Mutations in a minibinder against a Schlafen AlbA-2 domain protein

The starting design was a helical minibinder of 93 residues that laid its first, third and fourth helices against the target, a Schlafen AlbA-2 domain-containing protein from Cytophagales.

Target sequence: MISIKKDKDYVKELLKSEEGLHLDFKQSITNQFKISKPMAAFANTSGGRLIIGVSDKKKVVGIDYEEEMFMIEEANRKYITPPIRLNFEVYEIEYIEDDQLNDPLFILIVNIPESSSKPHMIIGDKNHNTLYYRIGDKSLPSNRPDSHGLTPPQRNS

Starting design: HLSLEEDEELEEIFHEMFRLLMKRLNGENVTPQIILDRFQIESIEAALAYFEEALEETEAELAEAEEPKAGTIEAIEELRSFVSFTREVLASQ

Here is the predicted structure of the unmutated complex.
């Protein structure tokens, strides 16, 4: 179903990129609820890419891209309402050690276009839904837990 | 606290205002009058308070970091832009 791409130069340039408004790197996905936050933030803001399989030192680590895709699809289905559009790309990286080719490593790219169906909310505890937005390299909630919070307008008009 | 219906309305209001601020940041012509025409003053004041608090928290994160991240610096610059413009909107009424 998904075609595996080989583009060493593209991946090399991608790994030089810094996280920001449109780009976020993850080593692996361990918590579907946590990853749903940057997913929704990209869709609500201006789109972006999650790059799975890259350490915080910008090194490619081994992932099972089918397992990571499942985690992303489940995060979308379980925690984001309405669900967002996702497009996947998988890149194969040749890994050479001691002049010998080892088993390949993979990077999963999750493309999340800016949504035409905003806003997308994260389903939280007690059915309290929260919006997340992308600001710089941060995925921030609209109702920050350590803030005084936004005060609603009066409904007298 | 707020009812669920009020929470959803506030989230939608904040979303629309944030969207316009992002459009302006990306070079679109979003004037103070556009914001004043679309939102009640109380909502604009609430958004300002939100951005000011987010800016303060992000600046504290940067100050504590051993190696400042470019994305955190970008977040601060964007938040400063939001705060500055939202203050301009309120001052222009």

Helix 1 set Glu11 against target Met121 and Leu131, and Phe14, His15 and Phe18 around target Tyr133. Helix 3 formed salt bridges to target Arg144 and Lys138, while helix 4 covered target Ile135. All structures and outcomes here were computed, and none was confirmed by experiment. Each trial mutated the template, meaning the best binder design so far.

The first trial put alanine in place of Leu10 and glutamine in place of Glu11, and was predicted to boost binding greatly. Ala10 still touched target Pro152. Gln11 kept the hydrogen bond to target Ser142 and added others to the target backbone at Asn129 and Leu131. An amide can donate hydrogen bonds where a carboxylate cannot, a plausible advantage, though either mutation may have contributed. Both entered the template.

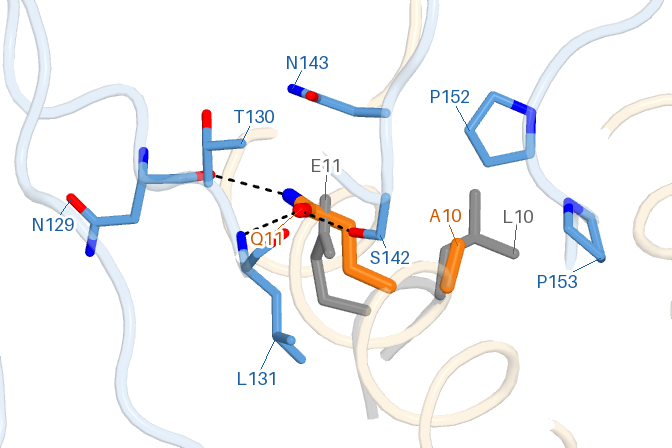
Binder Ala10 and Gln11 near target Asn129, Leu131, Ser142 and Pro152, with old side chains gray, new ones orange and target residues blue. Throughout, dashed lines are the polar contacts of just the one model drawn; only those that persist from model to model count as bonds in the text.

Glutamate in place of Asp7, with methionine in place of Glu53, was predicted to be harmless but no real help. Glu7 reached a hydrogen bond with target His128, while position 53 only grazed target Arg144 before and after. The template stayed.

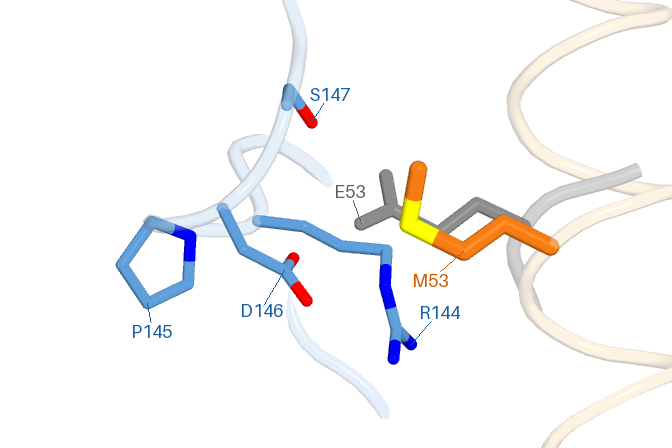
Methionine in place of Glu53, beside target Arg144 and Asp146.

Asparagine in place of Phe14 and valine in place of Glu57 were predicted to impair binding severely. The ring lying against target Tyr133 and Ser142 gave way to a hydrogen bond with the latter's backbone. Val57 met target Ser147 instead of bridging to target Arg144, and the binder shifted. Losing either the aromatic surface or the charge pair could explain the result.

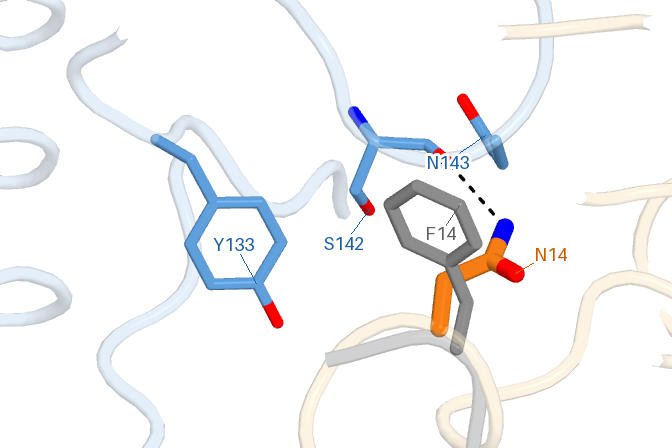
Asparagine in place of Phe14, beside target Tyr133 and Ser142.

With tryptophan in place of Phe14 and glutamine in place of Glu61, the design was far less likely to bind, by the model. It could not be placed reliably, so its contacts are unknown. Tryptophan may be too bulky beside target Tyr133, and glutamine lacks the charge that paired with target Lys138.

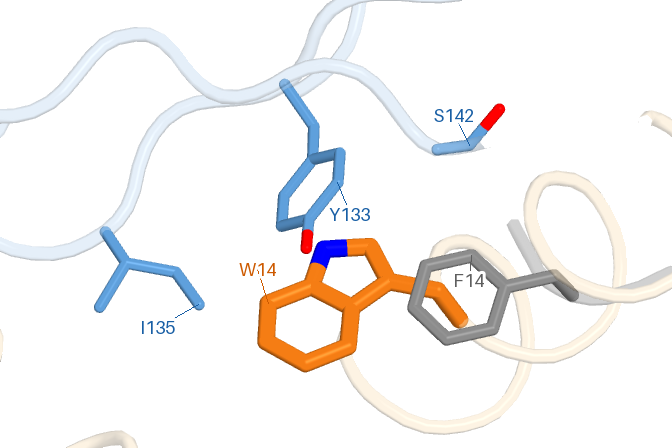
Tryptophan in place of Phe14, overlaid on the template's pose near target Tyr133, Ile135 and Ser142.

For isoleucine in place of Ala10 and methionine in place of Gln11, the predicted effect was strongly negative. Again no dependable arrangement emerged. Methionine cannot reproduce glutamine's hydrogen bonds to the target backbone, and a branched isoleucine might fit poorly against target Pro152.

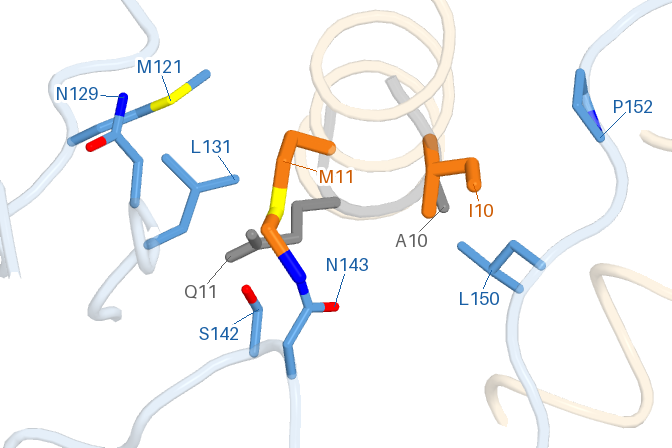
Binder mutations to Ile10 and Met11, with target Asn129, Leu131, Ser142 and Pro152.

Isoleucine in place of Met22, together with methionine in place of Glu53, was predicted to diminish binding sharply. Met22 had rested on target Leu21, whereas Ile22 merely brushed target Ser46, and Met53 made little contact. Since Met53 had been tolerated earlier, suspicion falls on the shorter reach of isoleucine.

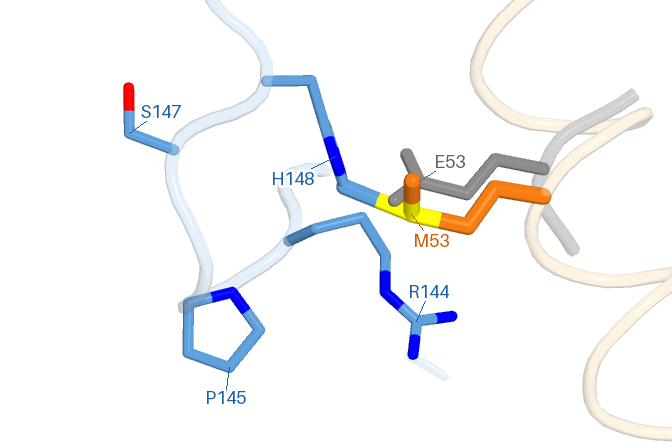
Methionine in place of Glu53, near target Arg144 and His148.

Valine in place of Ala10 and aspartate in place of Glu61 were predicted to be very harmful. Val10 touched target Pro152 and Pro153, and Asp61 kept the bridge to target Lys138, so the local contacts explain little. Binder Glu12 lost its contacts with target Pro119 and Met121, perhaps because helix 1 sat differently.

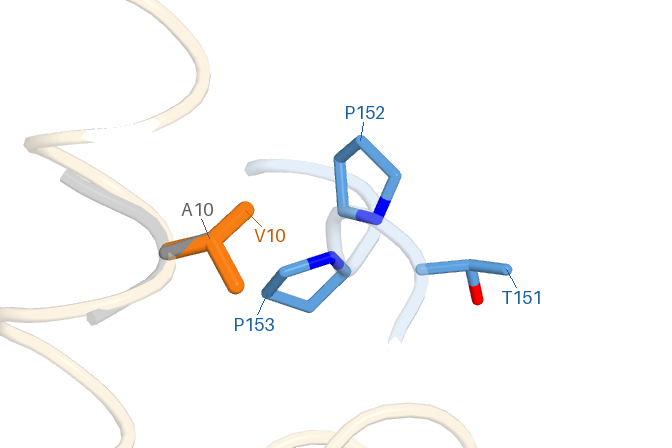
Valine in place of Ala10, beside target Pro152 and Pro153.

Leucine in place of Glu12 and serine in place of Asp37 were predicted to improve binding. Leu12 stayed on target Pro119 while leaving target Met121, which binder Gln11 now touched, and binder His15 settled against target Lys118 and Pro119. A nonpolar side chain probably suits that proline better than a charge does. Position 37, in helix 2, had no stable target contact either way, although an indirect effect is possible. Both mutations were kept.

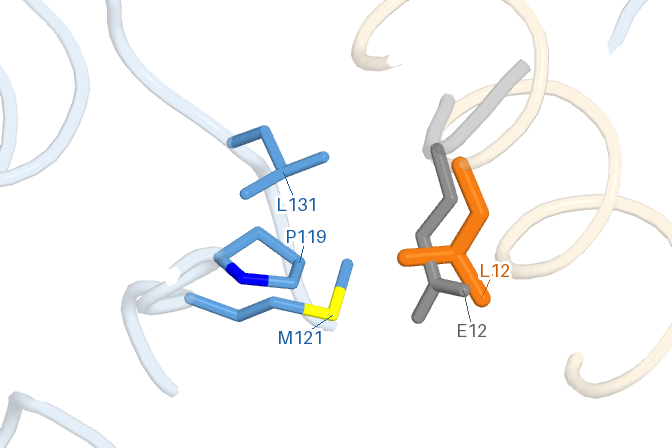
Leucine in place of Glu12, near target Pro119 and Met121.

Proline in place of Leu2 and methionine in place of Glu78 were predicted to be helpful. Position 2 made no lasting contact with the target. In helix 4, Met78 gave up a hydrogen bond to the backbone of target Gly136 but spanned target Leu21 and Ile135, and binder Glu74 also reached that leucine. Better cover for this hydrophobic patch is a reasonable explanation, though the pair was never separated. This became the template.

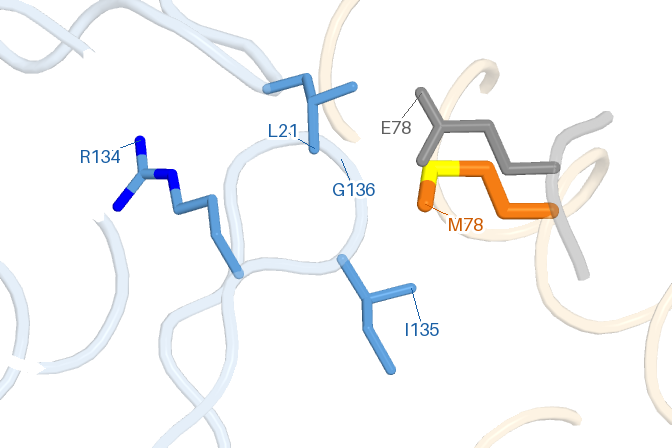
Methionine in place of Glu78, with target Leu21, Ile135 and Gly136.

Aspartate in place of Ser37 and threonine in place of Gln40 left predicted binding about the same. Position 37 only skimmed target Asn156. Thr40, in a loop, stayed against target Gln154 without the former backbone hydrogen bond, suggesting a forgiving edge of the interface. Neither mutation was kept.

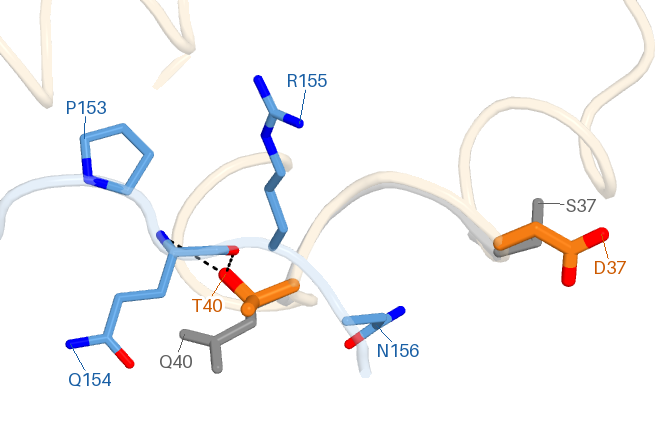
Binder mutations to Asp37 and Thr40, near target Gln154 and Asn156.

Serine in place of Gln11 and asparagine in place of Met78 made the design much less likely to bind, by the model. Ser11 touched target Leu131 but lost glutamine's hydrogen bonds, while Asn78 left target Leu21 and scarcely reached target Ile135. Both side chains were probably too short, and their costs cannot be separated.

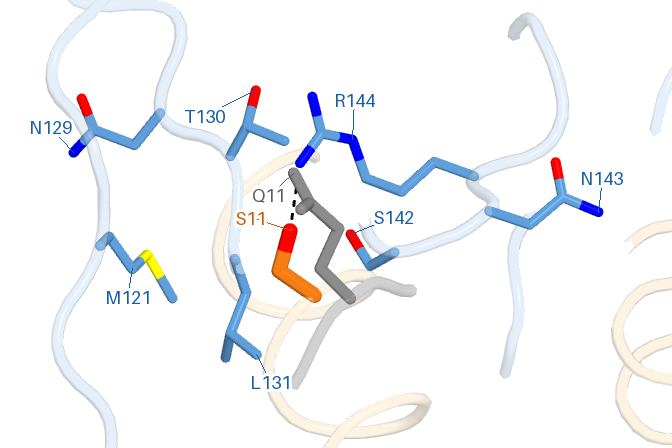
Serine in place of Gln11, among target Asn129, Leu131 and Ser142.

The predicted effect of lysine in place of Leu4 and aspartate in place of Glu9 was neutral. Lys4 traded contact with target His128 for a hydrogen bond to the backbone of target Asn127, apparently an even exchange. Position 9 remained unengaged, and the template was unchanged.

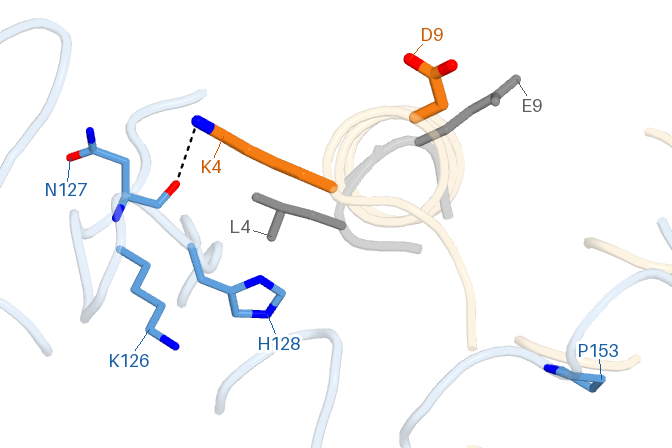
Binder mutations to Lys4 and Asp9, with target Asn127, His128 and Pro153.

Aspartate in place of Leu4 and tyrosine in place of Met78 were predicted to impair binding greatly. Asp4 hydrogen-bonded to target His128. Tyr78 held on to target Ile135, but neither it nor binder Glu74 touched target Leu21. A rigid ring may follow this patch less well than flexible methionine, though Asp4 could share the blame.

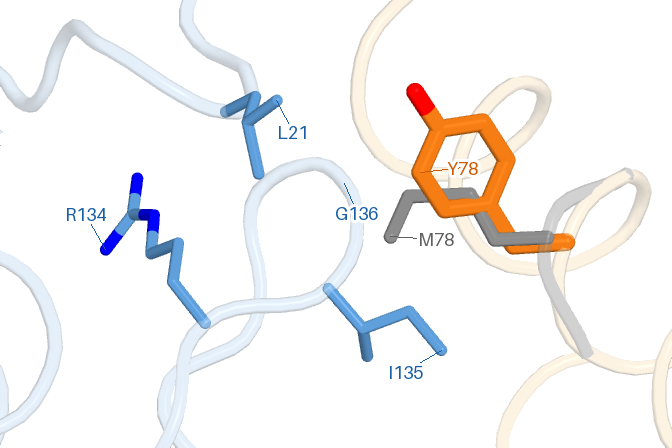
Tyrosine in place of Met78, near target Leu21 and Ile135.

Threonine in place of Glu6 and lysine in place of Gly71 had a strongly negative predicted effect. Thr6 gained contact with target Pro152, and Lys71 formed a salt bridge with target Glu19. However, binder positions 71 and 72 both lost their hydrogen bonds to target Asp137. Glycine probably permits a close backbone approach worth more than the added contacts.

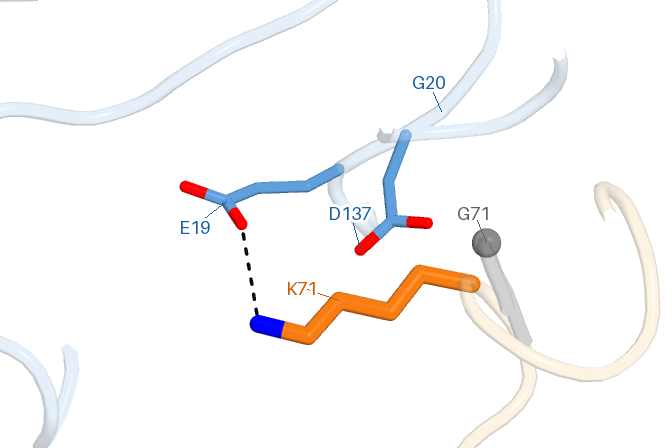
Lysine in place of Gly71, beside target Glu19 and Asp137.

With arginine in place of Glu9 and threonine in place of Ala70, the design was about as likely to bind, by the model. The charge reversal fell at a position with no regular target partner. Thr70 preserved alanine's contacts with target Glu18 and added a hydrogen bond, which perhaps only replaced one to water. The template stood.

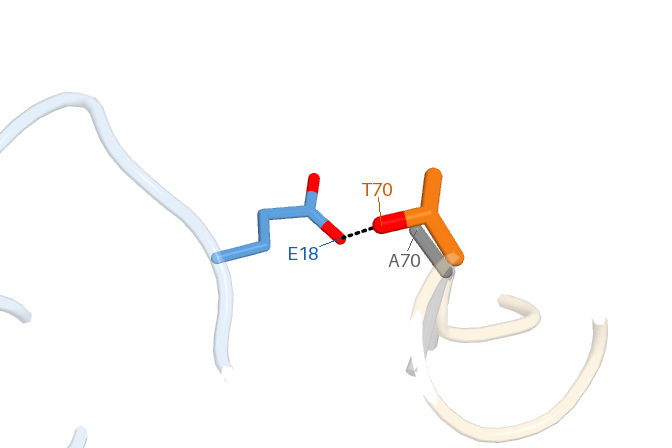
Threonine in place of Ala70, beside target Glu18.

Glutamate in place of Asp7 and threonine in place of Gln40 were predicted to make little difference. Position 7 switched its hydrogen bond from target Asn143 to target His128. Thr40 bonded to the backbone of target Gln154, as glutamine had, and leaned on target Arg155 and Asn156. Both positions again seemed tolerant, and neither mutation was carried forward.

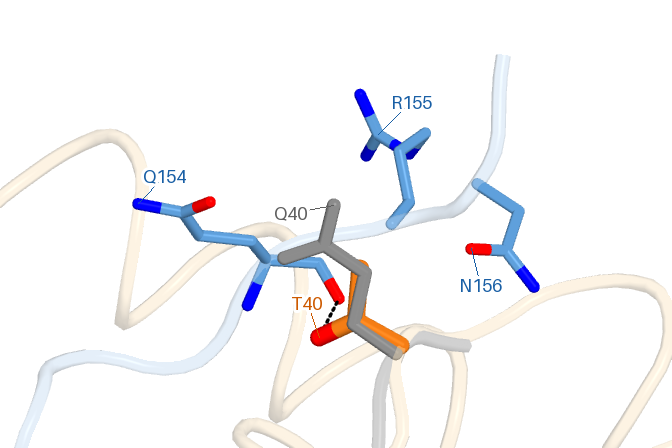
Threonine in place of Gln40, with target Gln154, Arg155 and Asn156.

The best design overall came from the ninth trial and carried Pro2, Ala10, Gln11, Leu12, Ser37 and Met78. Its interface was modelled with confidence, and it was predicted to be far more likely to bind than the start.

Final design: HPSLEEDEEAQLIFHEMFRLLMKRLNGENVTPQIILSRFQIESIEAALAYFEEALEETEAELAEAEEPKAGTIEAIEMLRSFVSFTREVLASQ

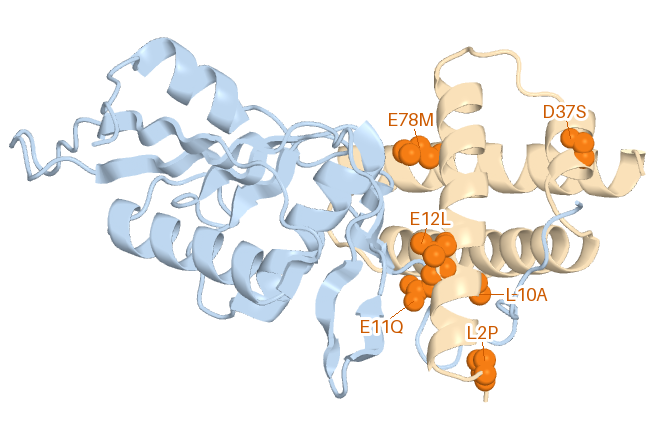
The whole final complex, with the target pale blue, the binder pale orange and side chains that differ from the start as orange spheres.

Against this target, the predictions favored a binder with glutamine at 11 to hydrogen-bond to the target backbone, a small alanine at 10, leucine at 12 on target Pro119, phenylalanine at 14 against target Tyr133, and methionine at 22. In helix 4 they favored glycine at 71 beside target Asp137 and a flexible, hydrophobic methionine at 78 across target Leu21 and Ile135. Binder glutamates at 57 and 61, paired with target Arg144 and Lys138, appeared worth keeping, while positions 7, 9, 37, 40, 53 and 70 tolerated the changes tried. Because mutations came in pairs, these assignments remain inferences. The predictions argued against isoleucine or valine at 10, removing the amide at 11, asparagine or tryptophan at 14, bulk at 71, and a short polar side chain or rigid ring at 78.